Target, an archaeal PIN domain-containing protein: MKLIKLERGKSNTNPACFIDSNVFLELELDQERADECEVFLNKVKSGLLKAVTTGFHIDRILIIMENYGKSPSDLKTFLSSLLSYKGLEVYLLSILDRISATRWMDELKLDLDDAIAYHVMKRLNIDTIVSYDRHFDSIKDITRLEPSQL

Starting design, a 70-residue minibinder: MSKKSRYEERRRFTLEDVFNFLENAMSIARNISKEEALIALEILMEILKNQGETELLKIVEAEYEKVKKM

Predicted starting complex, target first:
């Protein structure tokens, strides 16, 4: 688990949204919605929008990219690009964070990835997730937006 | 432009990208690990060389040498 410091602290103390892995994957796998993800992610890169994701979600992205046949060079390029982001914070999970997240798997019927996202959002007092996964639409204290809505 | 060419263009580093990367790498070198910062810079130089970004590569190489001397 790497600690990534993408901002100088004070501008990241209250991120506006959580970014789900599928947003990065649309761009990295050149899917149909890659253009709108690029527009959104460029706002995060420039610091216009402040956002968070987790080291777990980054690892999920890497595994999926590898399963799609992306080379080590492709993975290096993706990871290096994250160090160019001004508005992105990467939350590094403890074991206790993971234990706490399993509570939401039971209480909200979330899979592990979504439960971790929810847990971190509650810890950071963030109520907006950017994701194509409609599963969050049933979660009452969370607003789901797609990249084109920002 | 072909689909692969568009994909490759999206993955190219701009001058602003390099500047932001270098700020983060310097922060890593000062606050976390000089050795990890050097590895990140070496990987960026590899990427820029493969992309044919000769001028950006020179900028990163200069910063790499500064970090080595820290």
């Amino acid at each position: 688990m790497k600690l990534i410091k993408l901002e100088r602290g004070k501008s990241n103390t209250n991120p506006a949204c959580f970014i789900d892995s599928n947003v990065f994957l649309e761009l990295e796998l050149d899917q149909e919605r890659a253009d709108e993800c690029e527009v959104f992610l460029n706002k995060v890169k420039s610091g216009l929008l402040k956002a968070v994701t987790t080291g777990f979600h980054i690892d999920r992205i890497l595994i999926i990219m590898e399963n799609y046949g992306k080379s080590p060079s492709d993975l290096k390029t993706f990871l290096s690009s994250l160090l160019s982001y001004k508005g992105l914070e990467v939350y590094l999970l403890s074991i206790l964070d993971r234990i706490s997240a399993t509570r939401w798997m039971d209480e909200l019927k979330l899979d592990l990835d979504d439960a971790i996202a929810y847990h971190v959002m509650k810890r950071l007092n963030i109520d907006t997730i950017v994701s194509y996964d409609r599963h969050f639409d049933s979660i009452k204290d969370i607003t789901r937006l797609e990249p084109s809505q920002l | 432009m072909s689909k692969k060419s568009r994909y490759e263009e999206r993955r190219r580093f701009t001058l602003e990208d390099v500047f932001n990367f270098l700020e983060n790498a310097m922060s890593i070198a000062r606050n976390i690990s000089k050795e990890e910062a050097l590895i990140a810079l070496e990987i960026l130089m590899e990427i820029l060389k493969n992309q044919g970004e000769t001028e950006l590569l020179k900028i990163v190489e200069a910063e790499y040498e500064k970090v080595k001397k820290m």

The site includes an acidic patch (target Glu28, Asp30, Asp35 and Glu38), which faces the binder's first helix, and a helical stretch from target Ser73 to Ser84, which mainly faces a binder loop and the second and third helices. All structures and binding changes here are computed predictions, untested by experiment. Each design is made from, and compared with, the template: the best design so far, initially the starting one.

Q: Binder Arg10, in helix 1, forms salt bridges with target Asp30, Asp35 and Glu38, while binder Glu23 and Ile32 have no stable contacts. What does R10Q+E23K+I32V do?

A: The modelled interaction gets much weaker. Gln10 rests against target Leu27 and Glu38, but the salt bridges vanish and the binder shifts. Removing a positive charge from the acidic patch is the likeliest cause, though it is not tested alone.

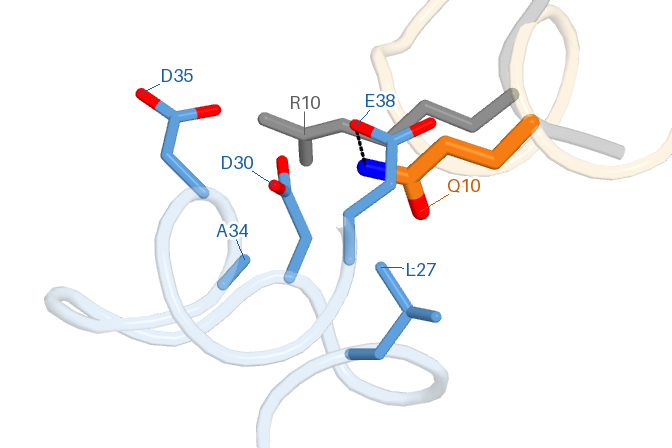
R10Q, with the old side chain gray, the new one orange, and target residues including Asp30, Asp35 and Glu38 blue. These views use one predicted model apiece and draw its polar contacts as dashes; the description keeps to bonds found in a majority of the models.

Q: In helix 2, binder Asn24 touches target Leu6 and hydrogen-bonds to the target's Leu83 backbone. Binder Ser5 and Glu23 lack steady partners. How does S5E+E23K+N24T fare?

A: Predicted strength is about unchanged, and the template stays. Thr24 keeps the hydrogen bond and leans on target Leu83, so it seems an adequate substitute, although some contacts fade elsewhere.

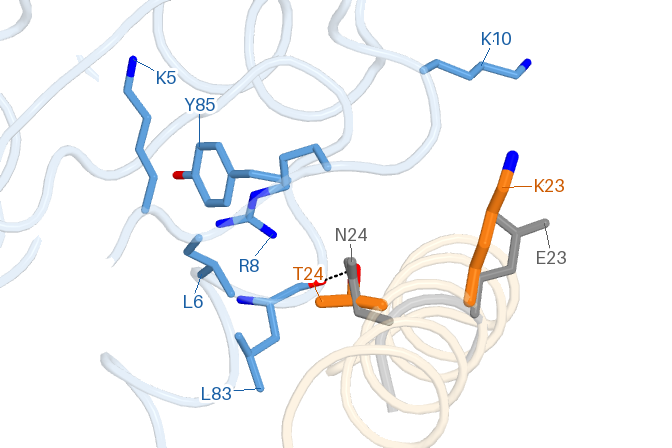
N24T and E23K, with target Leu6, Arg8, Leu83 and Tyr85.

Q: Binder Arg6 pairs with target Asp35, binder Phe21 lies against target Ser80 and Leu83, and binder Ile43, in helix 3, meets target Lys76. What follows from R6M+F21Y+I43L?

A: A far weaker modelled interaction. Tyr21 and Leu43 keep their predecessors' partners, whereas Met6 finds none. The lost salt bridge may be responsible, or the added tyrosine hydroxyl may be poorly accommodated.

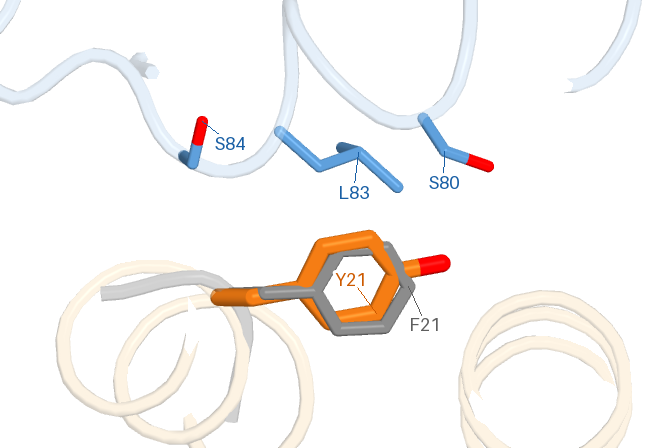
F21Y beside target Ser80, Leu83 and Ser84.

Q: Binder Arg11 reaches target Glu28, Thr77 and the Asp74 backbone, and the binder's loop residue Phe13 covers target Ser80 and Ser81. What if both change along with binder Asn24, in R11A+F13L+N24D?

A: The modelled interaction weakens sharply. The binder cannot be placed reliably, so its new contacts are unknown. Alanine lacks arginine's reach and charge, and leucine lacks a flat ring; either loss could matter.

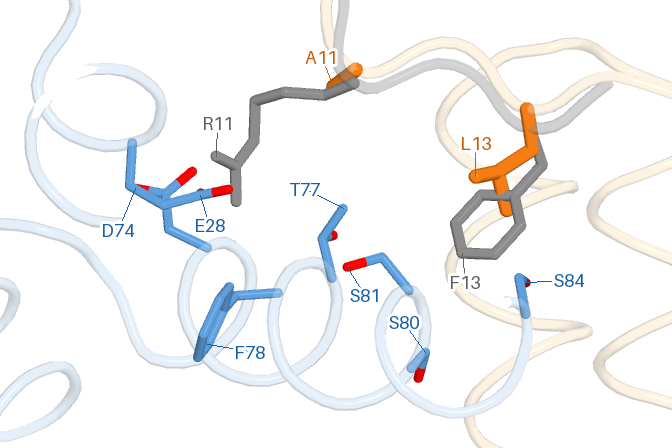
R11A and F13L laid onto the template's pose, with target Glu28, Thr77, Ser80 and Ser81.

Q: R11A+F13W+D17L revisits binder Arg11 and Phe13 and replaces Asp17, which pairs with target Lys45 and contacts target Ser84. What happens?

A: Binding is again predicted to be much weaker, with no trustworthy bound arrangement. Removing the charged partners of target Glu28 and Lys45 plausibly hurts, and the bulkier Trp13 cannot be judged separately.

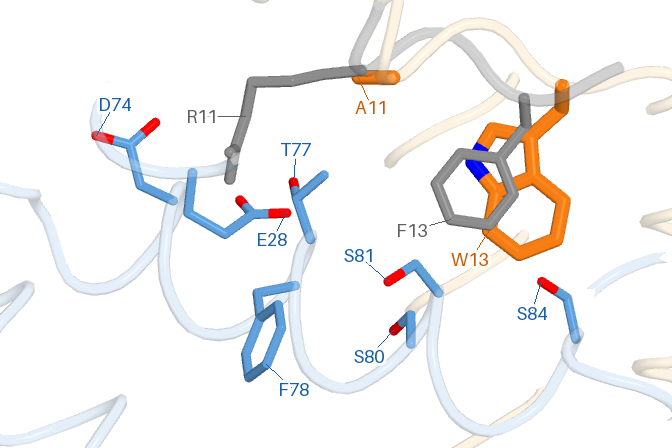
F13W and R11A, with target Glu28, Asp74, Ser80 and Ser81.

Q: Binder Tyr7, in helix 1, sits against target Asp30 and hydrogen-bonds to target Lys70. Y7F+D17E removes its hydroxyl and lengthens the acid facing target Lys45. What is the effect?

A: The modelled interaction gets weaker. Phe7 stays on target Asp30 without the hydrogen bond, and Glu17 keeps the salt bridge but not the backbone bond to target Ser84. Binder Arg11 also loses its contacts, suggesting that conservative mutations can unsettle a neighbour.

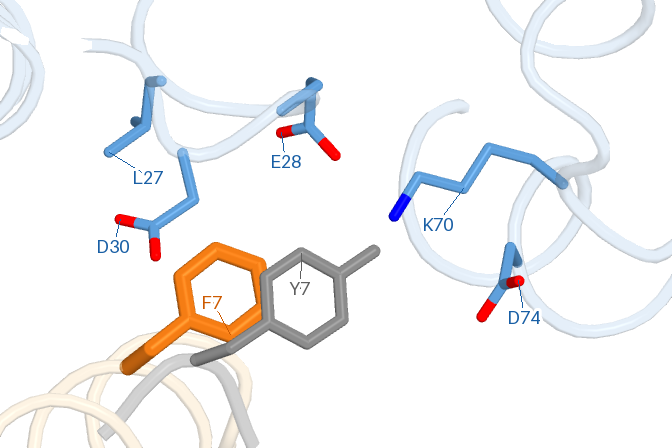
Y7F among target Glu28, Asp30, Lys70 and Asp74.

Q: What about R11T+E23K, which shortens the binder's link to target Glu28, Asp74 and Thr77 and reverses the charge of its unengaged Glu23?

A: This design binds more weakly in the model. Thr11 only grazes target Thr77, and a new salt bridge from binder Arg6 to target Asp30 does not compensate. Since E23K appeared earlier without evident cost, losing touch with target Glu28 is a likely cause.

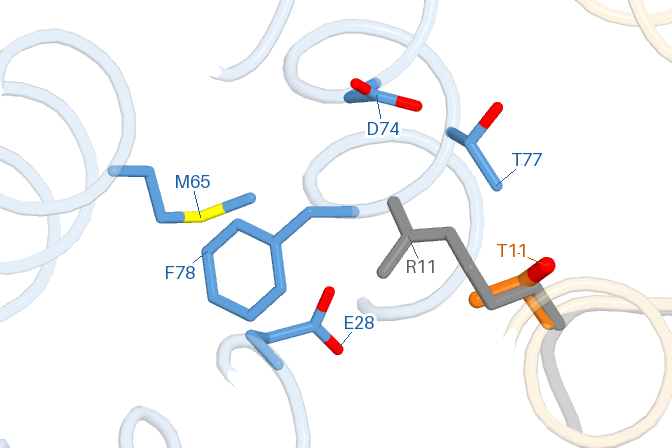
R11T with target Glu28, Asp74 and Thr77.

Q: Binder Phe13 lies over target Ser80 and Ser81, binder Ala40 just brushes target Leu83, and binder Glu23 is free. How does F13Y+E23L+A40V compare?

A: Its modelled interaction is far weaker, and the binder's position becomes uncertain. Extra bulk at position 13 or 40 might crowd the target helix, but there are no contacts to confirm this.

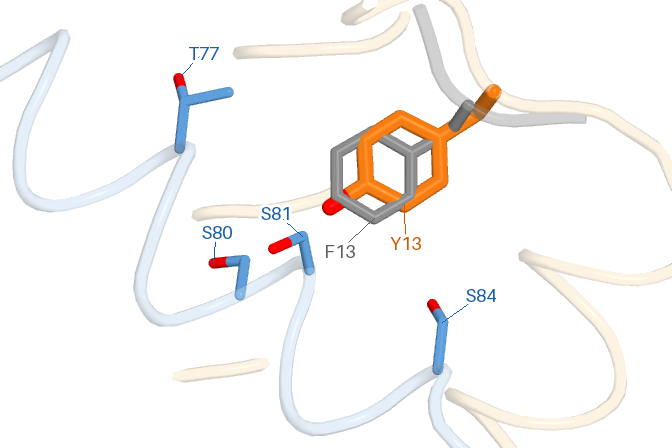
F13Y near target Thr77, Ser80, Ser81 and Ser84.

Q: Binder Ile47, in helix 3, rests on target Thr77. What results when it changes together with binder Phe13 and Glu23, in F13S+E23W+I47H?

A: Predicted binding weakens greatly, and no dependable complex emerges. Serine and histidine put polar groups where hydrophobic side chains met the target helix, which probably undermines the packing.

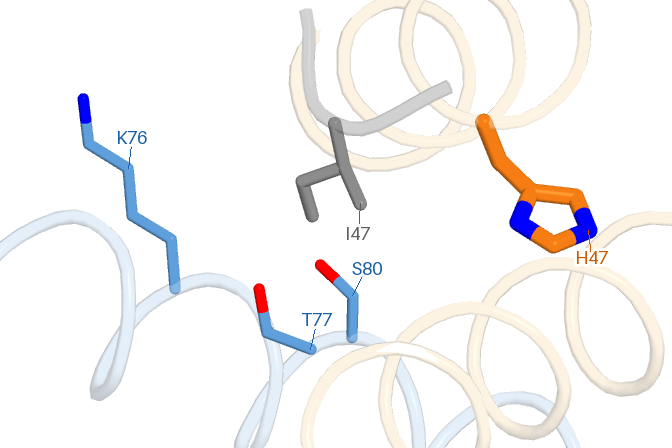
I47H laid onto the template's pose, with target Lys76, Thr77 and Ser80.

Q: Y7N+R11L replaces the binder's ring beside target Asp30 and Lys70, and its arginine beside target Glu28. Which way does the interaction move?

A: It gets weaker in the model. Asn7 bonds to the target's Glu28 backbone, while Leu11 touches only target Thr77. Binder Arg10 turns to target Glu28 and abandons its original salt bridges, a rearrangement that may explain the loss.

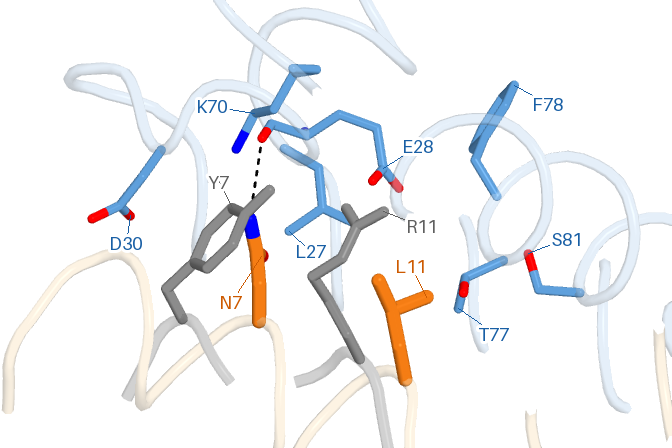
R11L and Y7N, with target Glu28, Asp30, Lys70 and Thr77.

Q: Binder Glu46 forms a salt bridge with target Lys76, and binder Phe21 contacts target Ser80 and Leu83. What does F21L+E23V+E46I bring?

A: A much weaker modelled interaction, too uncertain in geometry to show contacts. Isoleucine cannot pair with lysine's charge, and leucine offers less surface than phenylalanine, so both mutations are suspects.

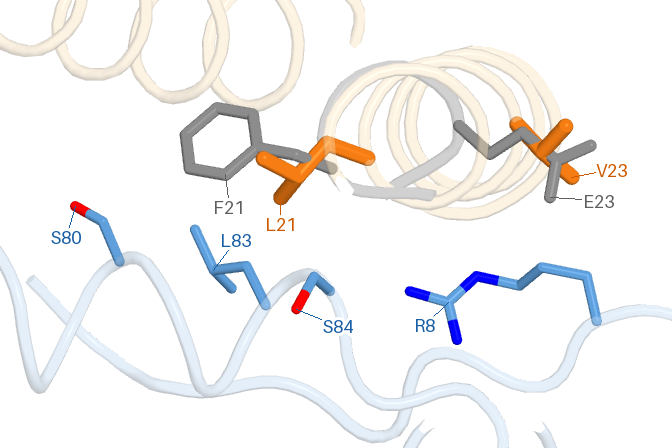
F21L and E23V, with target Arg8, Ser80, Leu83 and Ser84.

Q: Binder Glu9, in helix 1, has no lasting contact, and binder Ile47 meets target Thr77. How does E9R+I47V do?

A: The modelled interaction gets stronger, and this design becomes the template. Val47 touches target Lys76 as well as Thr77, and binder Glu46 now nestles against that lysine. Arg9 has no steady partner here, but its charge may suit the acidic patch. Either mutation could supply the gain.

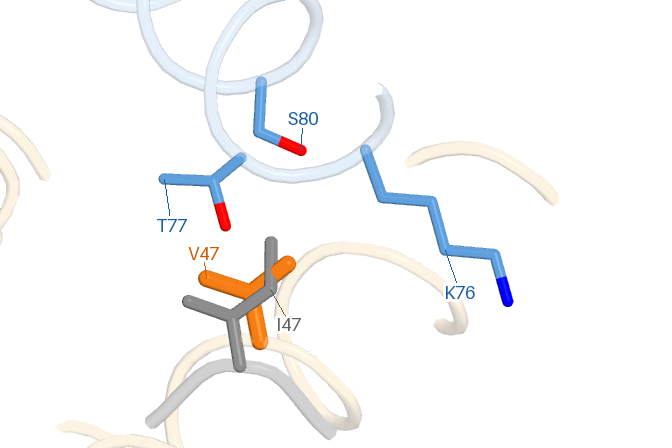
I47V beside target Lys76, Thr77 and Ser80.

Q: Binder Lys3 skims target Asp30, binder Tyr7 engages target Asp30 and Lys70, and binder Asn20 contacts target Ser84 and Lys86. What comes of K3Y+Y7W+N20F?

A: Modelled binding turns far weaker. Tyr3 makes no stable contact, Trp7 lies against target Asp30 and Lys70, and Phe20 spreads over target Ser84, Tyr85 and Lys86. The hydrogen bonds from positions 7 and 20 are gone, and the added aromatic surface apparently does not replace them.

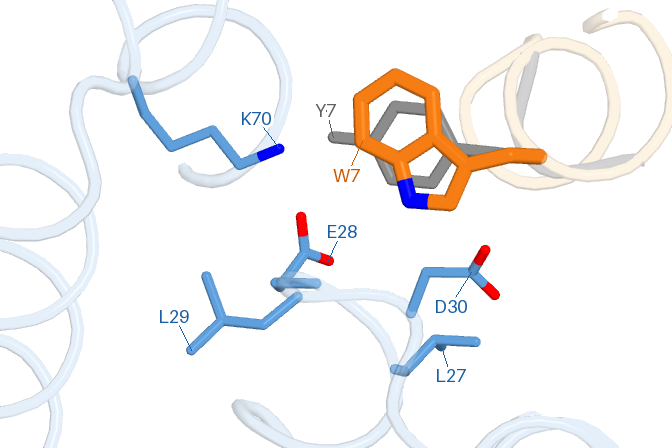
Y7W with target Glu28, Asp30 and Lys70.

Q: In this template, binder Arg11 forms salt bridges with target Glu28 and Asp74, binder Asn24 bonds to the target's Leu83 backbone, and binder Leu22 has no regular partner. What does R11H+L22N+N24T do?

A: It strengthens the modelled interaction, and all three mutations carry forward. His11 hydrogen-bonds to target Glu28 and fits against it and target Thr77. Thr24 bonds to the backbones of target Met1 and Leu83, Asn22 stays unengaged, and binder Tyr7 switches to target Asp74. Unlike threonine or leucine at position 11, histidine holds on to target Glu28, which may be why it is tolerated, but the gain cannot be assigned to one mutation.

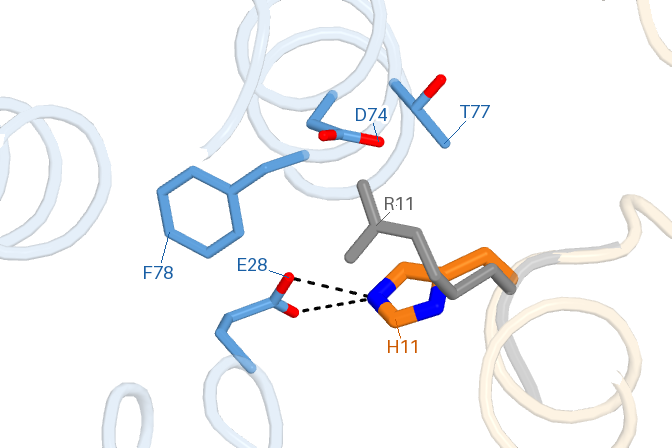
R11H among target Glu28, Asp74, Thr77 and Phe78.

Q: Binder Phe21 now covers target Ser80, Leu83 and Ser84, binder Glu46 pairs with target Lys76, and binder Asn50 hardly reaches target Ser73. How does F21L+E46K+N50M fare?

A: The interaction is computed to be much weaker. Leu21 keeps the same partners and Met50 settles on target Ser73, but Lys46 disengages. Swapping a salt bridge for like charges is the probable cause, though F21L may contribute.

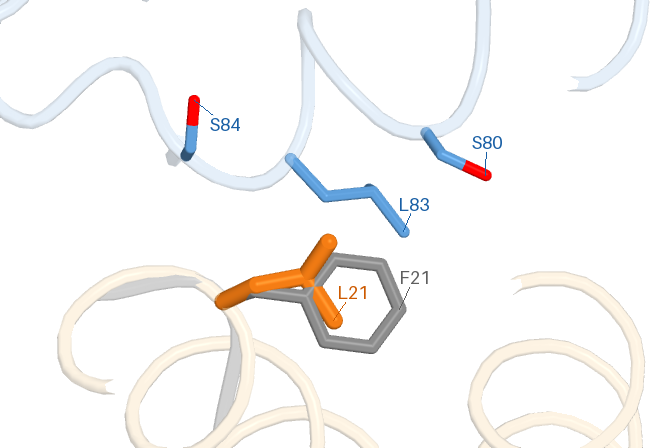
F21L facing target Ser80, Leu83 and Ser84.

Q: Binder Tyr7 hydrogen-bonds to target Asp74, while binder Lys3 and Leu44 lightly touch target Asp30 and Ser80, respectively. What is the effect of K3A+Y7W+L44G?

A: A stronger modelled interaction makes this the new template. Trp7 hydrogen-bonds to the side chain and backbone of target Glu28 and lies across target Glu28, Asp74 and Thr77. Ala3 and Gly44 remain marginal. The contacts point to Trp7, although it is not isolated. Y7W also appeared in a much weaker design, so context probably matters: the smaller His11, one helical turn away, may now leave room for the ring, or the earlier companion mutations may have masked a benefit.

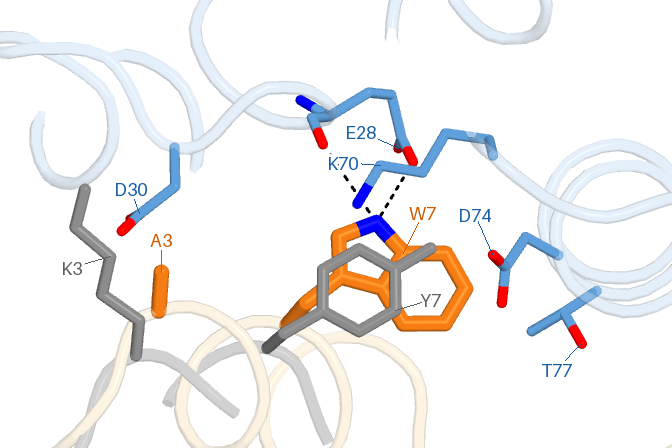
Y7W and K3A, with target Glu28, Asp30, Asp74 and Thr77.

Q: Binder Trp7 and His11 both engage target Glu28 and Thr77, and binder Ala3 sits at the edge of target Asp30. What happens with A3N+W7K+H11K?

A: The modelled interaction gets far weaker. None of the new residues holds a contact, the binder moves, and its Arg6 and Arg9 lose the template's salt bridges to target Asp30 and Glu38. Positive charge alone seems unable to replace the rings' shape and hydrogen bonds.

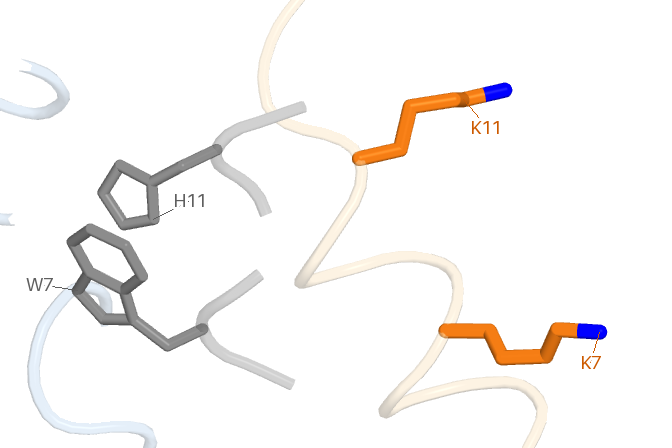
W7K and H11K, with the old binder laid onto the new pose and no target residue close enough to draw.

The best design overall combines K3A+Y7W+E9R+R11H+L22N+N24T+L44G+I47V, and its modelled interaction is much stronger than that of the starting design.

Its sequence: MSAKSRWERRHRFTLEDVFNFNETAMSIARNISKEEALIALEIGMEVLKNQGETELLKIVEAEYEKVKKM

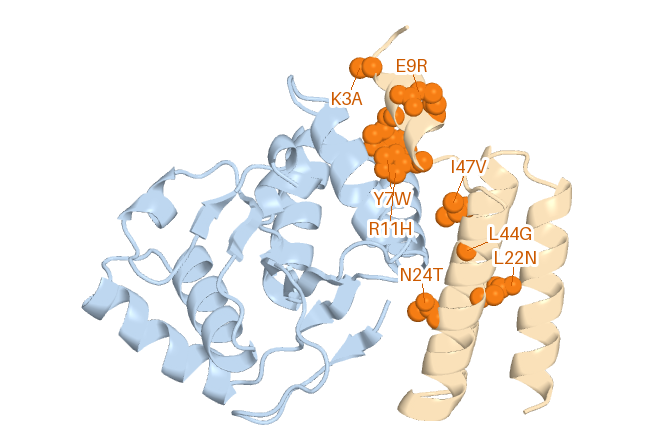
The whole final complex, with the target pale blue, the binder pale orange and side chains that differ from the start as orange spheres.

The predictions favor a binder whose first helix presents arginines to the acidic patch. Binder Arg10 spans target Asp30, Asp35 and Glu38, supported by binder Arg6 and Arg9. Around target Glu28 and Thr77, they favor side chains that both fit closely and hydrogen-bond, best seen with binder Trp7 and His11 together.

Along the target helix from Ser73 to Ser84, the preferred binder surface is hydrophobic: phenylalanines at 13 and 21, and aliphatic residues at 43 and 47. Polar contacts border it, with binder Asp17 and Glu46 pairing with target Lys45 and Lys76, binder Asn20 beside target Ser84, and binder Thr24 bonding to the target backbone.

The predictions argue against neutralizing binder Arg10, letting position 11 lose target Glu28, placing lysines at both 7 and 11, or removing the acid at 46. Every design that replaces binder Phe13 or Phe21 is also predicted to bind much more weakly, so both rings are best kept, though neither is ever changed alone.